Design review of a nanobody against a Caulobacter NTF2 family protein

A tryptophan on a helix, set among hydrophobic side chains and near a pair of acidic residues, marks this site on a nuclear transport factor 2 family protein from an unclassified Caulobacter. Every structure and outcome here is a computed prediction, untested by experiment.

Target sequence: MTLCLPEFIHRYFAAEAAGNSAELAATFAPDGAVRDEGRDIRGAAAIAAWIDAAKARYGNTTEPLRTFEAGGRIHVIARVTGNFPGSPIELDHRFTQSRLGITSLEIG

Starting nanobody: EVKLVESGGGLVQPGGSLRLSCAASGSISRLNVMGWYRQTPGKQRDLVADITSDGITRYGDSVKGRFTISRDNTKNTVYLQMNSLKPEDTAVYYCYGRLGYLYGYWGQGTQVTVSS

Predicted structure:
Amino acid sequence: MTLCLPEFIHRYFAAEAAGNSAELAATFAPDGAVRDEGRDIRGAAAIAAWIDAAKARYGNTTEPLRTFEAGGRIHVIARVTGNFPGSPIELDHRFTQSRLGITSLEIG
Amino acid sequence: EVKLVESGGGLVQPGGSLRLSCAASGSISRLNVMGWYRQTPGKQRDLVADITSDGITRYGDSVKGRFTISRDNTKNTVYLQMNSLKPEDTAVYYCYGRLGYLYGYWGQGTQVTVSS
Repeated sequence: MTLCLPEFIHRYFAAEAAGNSAELAATFAPDGAVRDEGRDIRGAAAIAAWIDAAKARYGNTTEPLRTFEAGGRIHVIARVTGNFPGSPIELDHRFTQSRLGITSLEIG
Repeated sequence: EVKLVESGGGLVQPGGSLRLSCAASGSISRLNVMGWYRQTPGKQRDLVADITSDGITRYGDSVKGRFTISRDNTKNTVYLQMNSLKPEDTAVYYCYGRLGYLYGYWGQGTQVTVSS
């Protein structure tokens, strides 16, 4: 059963699953950012480096499970599996988007 | 470096209550998520509860309605109030904190034993 996601968000998870950090970064709008550790990570190179660092450390894979809209965000609850204690873990991927791509992502 | 220190575990009779505390120390920003996992021998760690810095909570199905998680962001401390305890709640309870996407920290664990 395939979860129905907006195109850029679907591509985000497909690129993540394929290990293609450049394509993952390309799903973001030019002004898009990942919010992590209270900081904005902006630009394709920085976003690609962000996901590459996580995958290098944890070998993580991500499976979207369900989606809903709340608070002006698109929420995707996804199971993240990797080389960390307590794996697998369900994390809330909170997106905003525009016609140009993902404008923000915060995972919590 | 972040360290997580648990307290409040112990032995309690069925139907009893315990309150766990976990303080994060070190040169850190406020942790994005803090919470509790538990583990029995031979099993993976299971989510008990977690809470985001802005107060969004999650609970494991087996503890909903009995356990309450809260946090004090100024002290980087998370609390777990465990009521109506059952023998199946017996486990090592691990404090968990996550600063970034998957950059998480684990405490050493505290034993909770529910037995007559």

Numbering is sequential along each chain, with no antibody scheme. In the starting binder's CDR3, Y101 lies against target W50, A54, L91 and I107, L102 against target Y58, N60, V80 and F84, and Y103 against target R57 and Y58. Each round mutates the parent, the best binder so far.

Round 1 tries V33L/R98V/Y101H, which lowers predicted affinity. In the parent, V33 and R98 only graze the target near G108, whereas Y101 is well packed and makes a backbone hydrogen bond to target D36. The variant has no reliable pose, and this round cannot separate the three mutations.

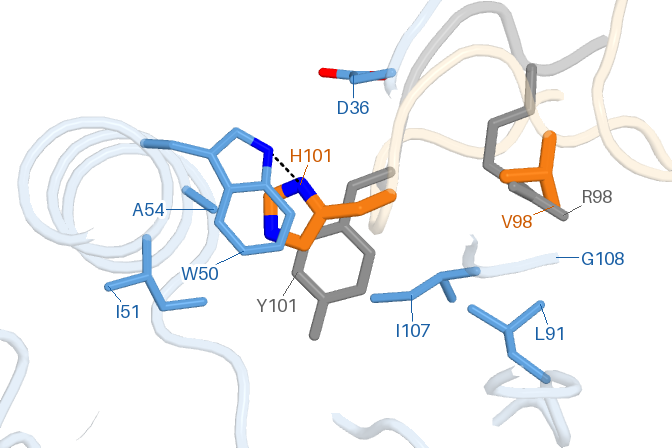
Y101H and R98V near target W50, L91 and I107, with old side chains gray, new ones orange and target residues blue. The close-ups each come from a single predicted structure, whose polar contacts are dashed; a bond that most other predictions lack is treated as absent in the text.

In round 2, V33L/G100R is predicted to weaken binding. Binder V33, in CDR1, brushes target G108, and binder G100 skims target D36 and E37. Arginine might seem suited to those acids, but the variant cannot be placed with confidence, so nothing supports a salt bridge.

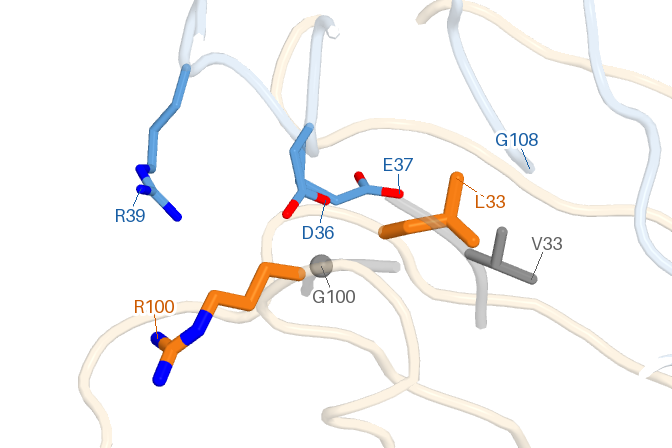
G100R and V33L with target D36, E37, R39 and G108.

With R98D in round 3, the modelled association seems to deteriorate. The parent's arginine lightly touches target L91, I107 and G108, and the variant's pose is uncertain. A short, negative side chain may be a poor match for that largely nonpolar patch.

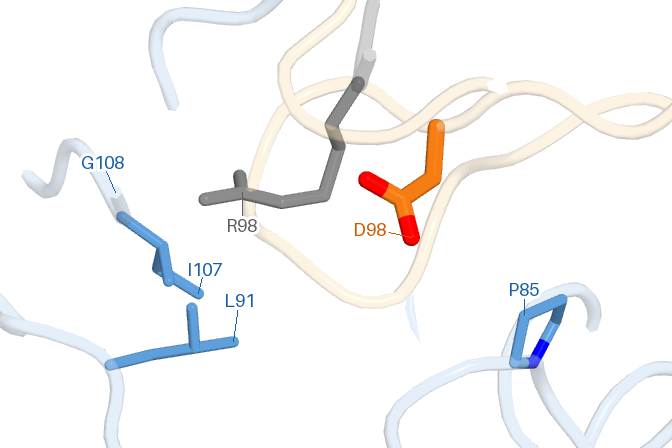
R98D with target P85, L91, I107 and G108.

What Y101H does alone, in round 4, is reduce predicted binding. No dependable pose emerges, but histidine is smaller and more polar than tyrosine and probably fills the pocket at target W50 less well. This mutation could account for the loss in round 1.

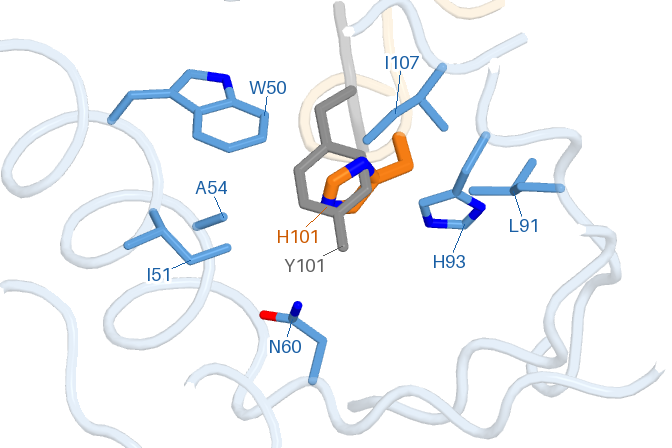
Y101H laid onto the parent's pose, near target W50, A54, L91 and I107.

After V33L/G100D/Y103W in round 5, the binder is expected to hold the target more loosely than the parent, still the starting design. Aspartate could be repelled by target D36 and E37, and tryptophan may not fit where tyrosine meets target R57 and Y58. Without a trustworthy pose, both ideas are conjecture.

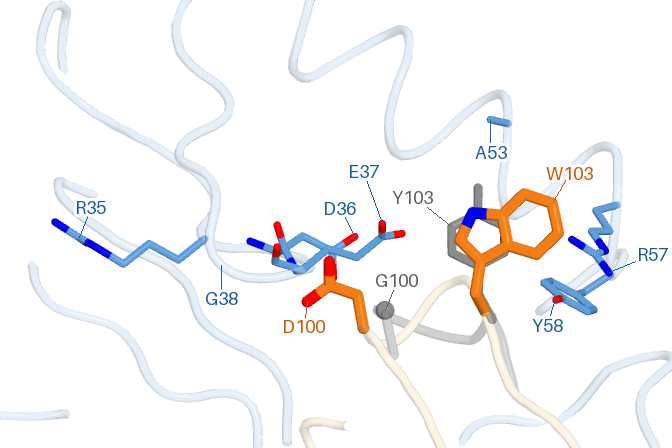
Y103W and G100D laid onto the parent's pose, near target D36, E37, R57 and Y58.

Round 6 brings V33P/T52S/Y103R, which makes the nanobody bind better in the model. Binder position 103 leaves target R57 and Y58 to form a salt bridge with target E37. Binder P33 settles against target G108, while position 52 in CDR2 has no lasting contact before or after. The pose moves, bringing binder Q44 onto target P88 and binder R98 onto target L91, though binder R58 nears the like-charged target R66. The new charge pair plausibly helps, but is not isolated. This variant becomes the parent.

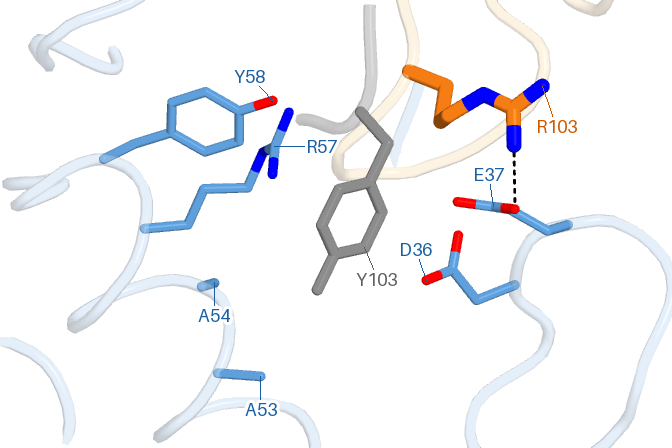
Y103R with target D36, E37, R57 and Y58.

Round 7 tests R58F/Y101K, which sharply lowers predicted affinity and leaves the pose unresolved. Replacing binder R58 removes a charge near target R66, but also the side chain that hydrogen bonds to the backbone of target E90. Lysine at binder 101 would put a charge in the hydrophobic pocket, where the parent's tyrosine packs and now also hydrogen bonds to target N60.

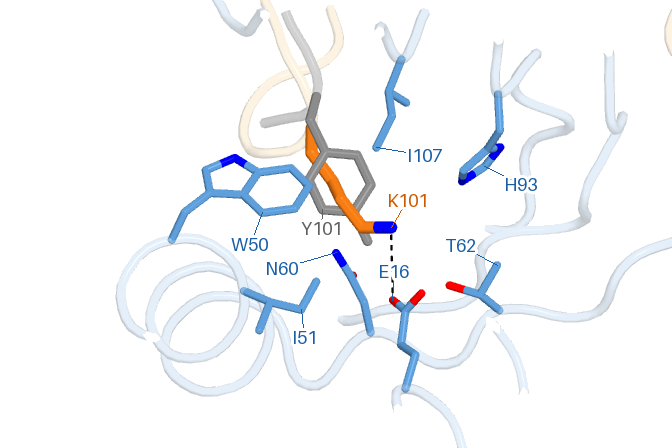
Y101K with target W50, I51, N60 and I107.

In round 8, Y101W/L102M improves predicted binding. Binder W101 keeps the backbone bond to target D36 and lies against target W50, I51, A54 and I107, giving up the tyrosine's contacts with target L91 and N60. Binder M102 reaches target Y58, N60 and F84, where the parent's leucine meets A54 and Y58. Fuller packing may outweigh the contacts lost elsewhere, including a hydrogen bond from binder W106 to the backbone of target P85. Both mutations are carried forward.

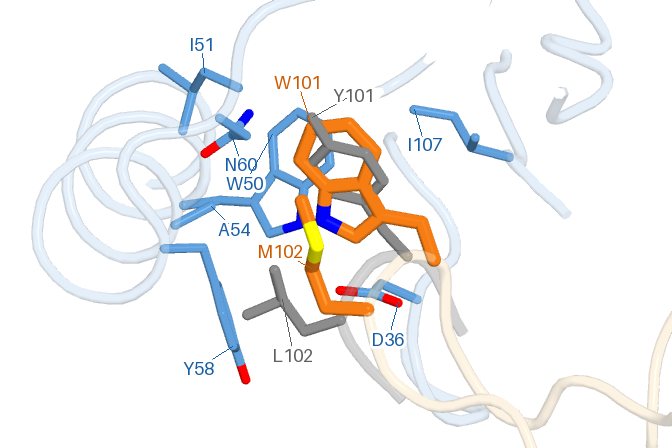
Y101W and L102M with target W50, I51, A54, Y58 and N60.

With G100N/M102A in round 9, the computed association seems to deteriorate severely, and no credible pose remains. Alanine probably cannot cover target Y58, N60 and F84 as methionine does, while asparagine may crowd the loop beside target D36 and E37.

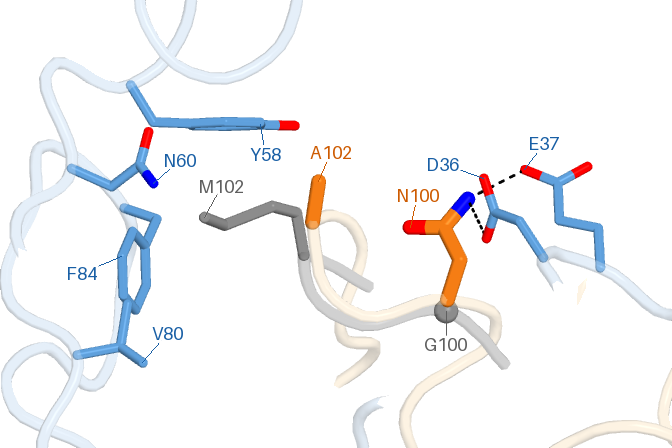
M102A and G100N with target D36, E37, Y58 and F84.

The effect of R30I/P33T/Y96M in round 10 is to reduce predicted binding. Isoleucine removes a like-charge approach to target R35, but threonine loses the proline's contact with target G108, and methionine loses the tyrosine's with target I89. The binder repositions, and its D54 gives up a salt bridge to target R73. These losses apparently exceed any relief from repulsion.

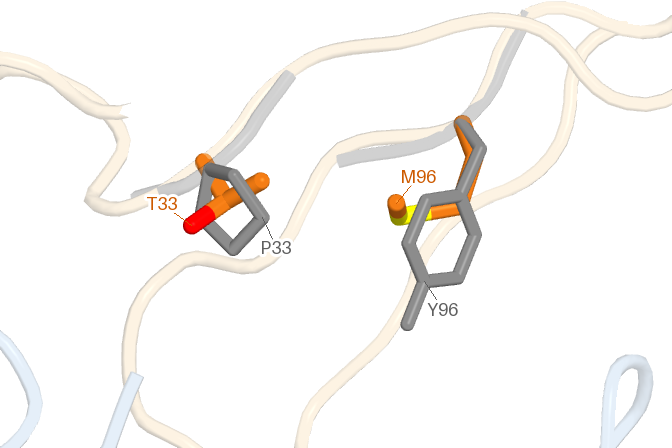
Y96M and P33T, with the parent laid onto the new pose and no target residue close enough to draw.

After R98Q/G100Y/R103G in round 11, the binder is expected to hold on far more loosely than the parent. The mutations remove one arginine resting on target L91 and G108 and another paired with target E37, and put a bulky ring in place of glycine. Any of these could hurt, and the pose is too uncertain to say which.

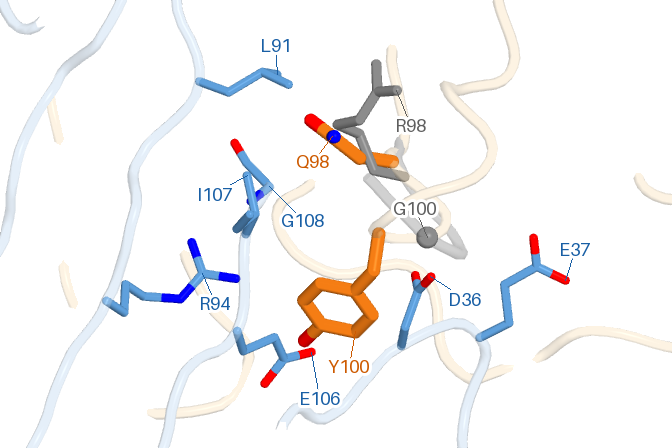
G100Y and R98Q laid onto the parent's pose, near target D36, E37, L91 and G108.

Round 12 applies M102L/R103Y, which makes the nanobody bind far worse in the model, with no settled pose. Both are starting residues, now restored beside binder W101. Tyrosine cannot keep the salt bridge to target E37, and branched leucine may fit target Y58 and F84 less well than flexible methionine in this setting.

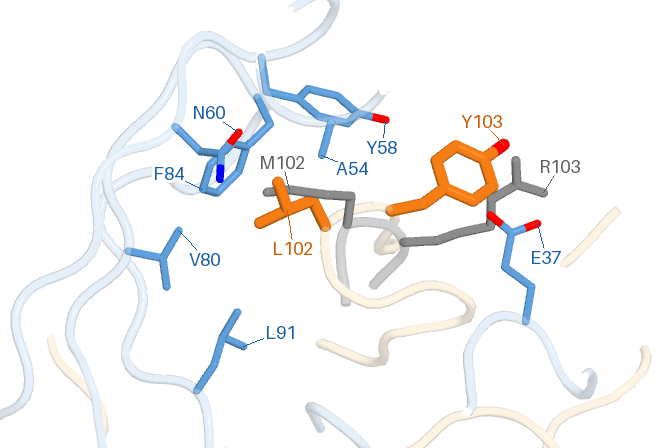
M102L and R103Y with target E37, Y58, N60 and F84.

Round 13 tries L99G, which raises predicted affinity. Leucine and glycine alike only skim target E37 and G38, so the contacts do not explain the gain. Glycine may let CDR3 bend with less strain. G99 joins the parent.

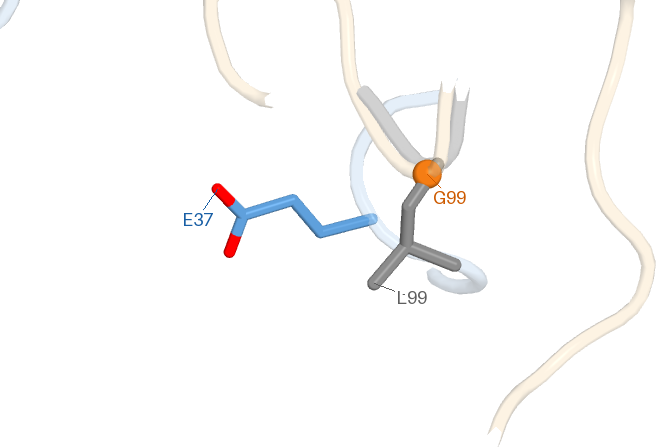
L99G beside target E37.

In round 14, N32L/G100S greatly weakens predicted binding. Serine gains packing and hydrogen bonds with target E37, while leucine in CDR1 loses the asparagine's hydrogen bond to target E106. The pose changes, taking the binder's framework Y37 off target I89 and its I56 off target A70. The local gains seem to come at the expense of the wider fit.

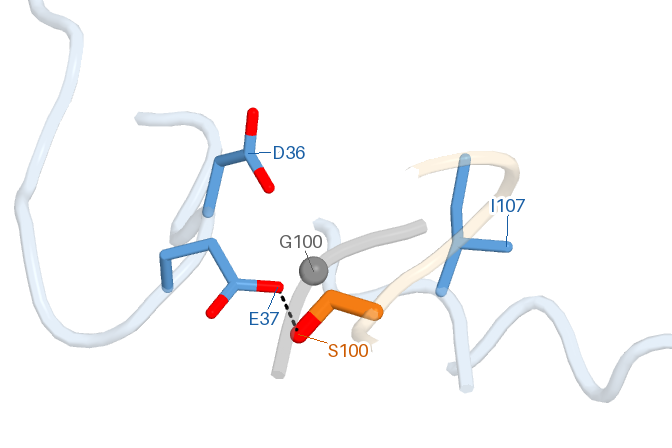
G100S with target D36, E37 and I107.

With N32L/M102P in round 15, the modelled association seems to improve. Proline keeps the methionine's contacts with target Y58, N60 and F84 and adds A54, perhaps also stiffening the loop. Binder position 32 trades its bond to target E106 for packing against target E37. In the shifted pose, binder R30 hydrogen bonds to the backbone of target E37, binder P33 meets target E106 and binder S52 meets target R94, though binder W101 leaves target I51 and A54. Both mutations are kept. Since N32L is shared with round 14, suspicion there falls on G100S.

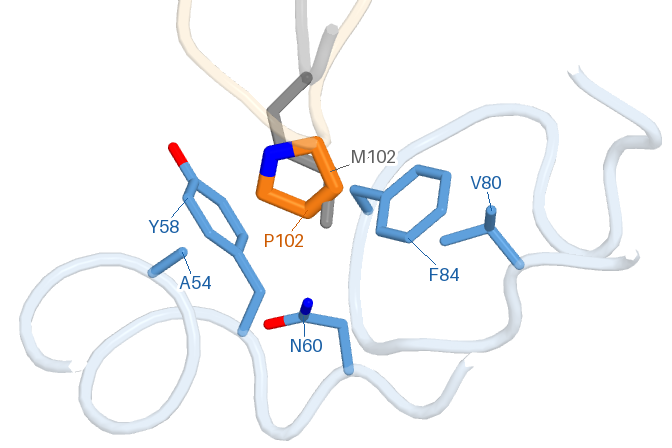
M102P with target A54, Y58, N60, V80 and F84.

What G99L/W101Y does in round 16 is reduce predicted binding steeply. Tyrosine keeps the backbone bond to target D36 and gains contacts with target A54 and N60, but lacks the tryptophan's reach to target V80 and L91. Leucine now leans on target E37. Poorer pocket filling and the loss of a flexible glycine may both contribute.

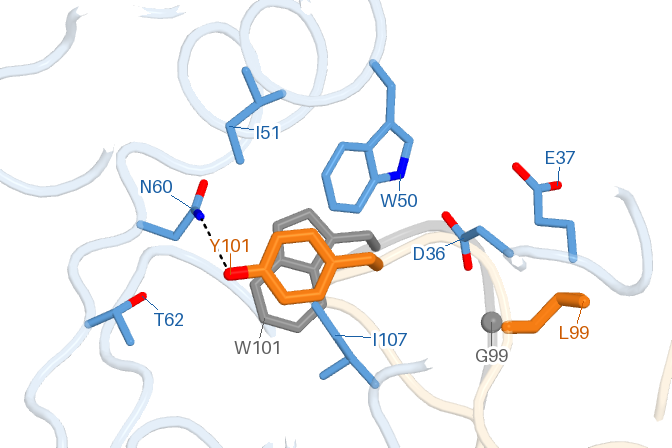
W101Y and G99L with target D36, E37, W50, N60 and I107.

After D54T/I56V/G99N in round 17, the binder is expected to grip much more loosely than the parent. Threonine hydrogen bonds to target E106, ending a like-charge approach, but forfeits the salt bridge to target R73. The shorter valine also lets go of target R73, keeping only R94. Asparagine hardly touches target E37, and binder L32 and P33 lose their packing, so the cost may be spread over several loops.

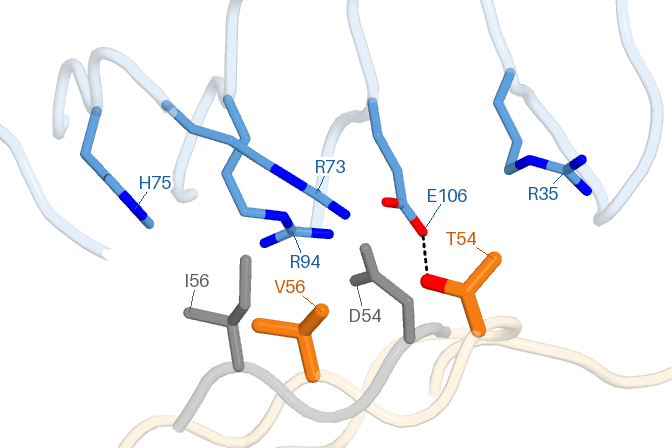
I56V and D54T with target R73, H75, R94 and E106.

Round 18 introduces G99L/P102L, which makes the nanobody bind far worse in the model. Binder L102 retains target Y58, N60 and F84 but misses A54, and binder L99 only brushes target E37. Binder R103 regains its salt bridge there, yet binder R30, L32 and P33 each lose a contact. A change in CDR3 shape may be unseating CDR1.

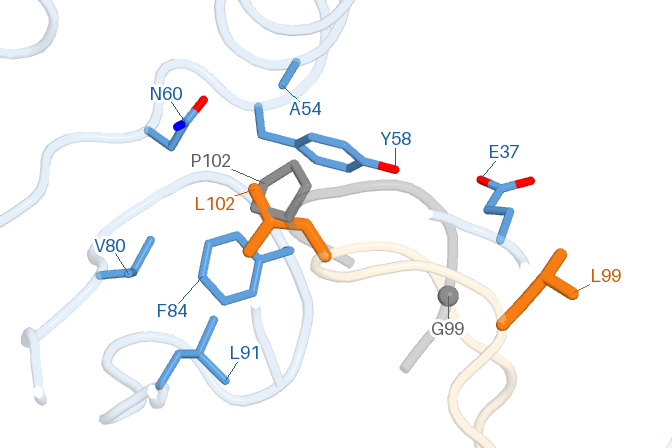
P102L and G99L with target E37, A54, Y58, N60 and F84.

The best design overall comes from round 15 and carries N32L/V33P/T52S/L99G/Y101W/L102P/Y103R. It is predicted to bind far better than the start, with a confidently modelled interface.

Final sequence: EVKLVESGGGLVQPGGSLRLSCAASGSISRLLPMGWYRQTPGKQRDLVADISSDGITRYGDSVKGRFTISRDNTKNTVYLQMNSLKPEDTAVYYCYGRGGWPRGYWGQGTQVTVSS

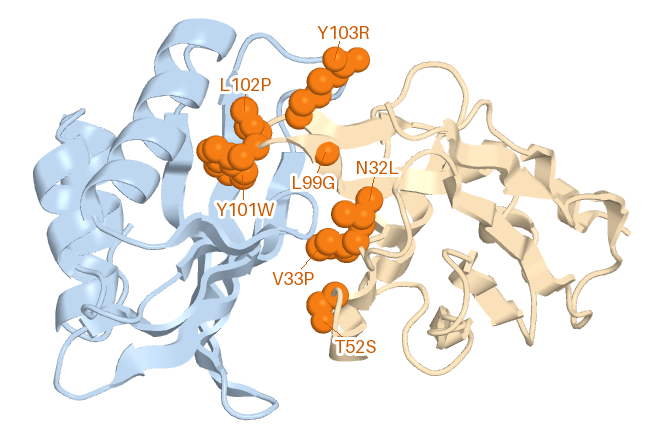
The whole final complex, with the target pale blue, the binder pale orange and side chains that differ from the start as orange spheres.

The predictions favor a binder anchored by CDR3. Position 101 wants a large aromatic, tryptophan in the best design, against target W50, V80, L91 and I107, with its backbone bonded to target D36. Position 102 suits a nonpolar residue covering target Y58, N60 and F84, with methionine and then proline appearing in improved designs. Glycine is preferred at binder 99, the only gain traced to a single mutation. It also looks safest at 100, where every replacement accompanies a predicted loss, although none is tested alone.

Around that core, the favored binder keeps R98 and Y96 against the target strand bearing I89 and L91, P33 against target E106 and G108, and the acidic D54 and hydrophobic I56 at target R73. It also keeps R103, which ends up against target Y58, so a salt bridge to target E37 appears optional. The predictions argue against histidine or lysine at binder 101, an acid at 98, and leucine at 99, and against any added local contact that pulls CDR1, CDR2 or the framework away from the target.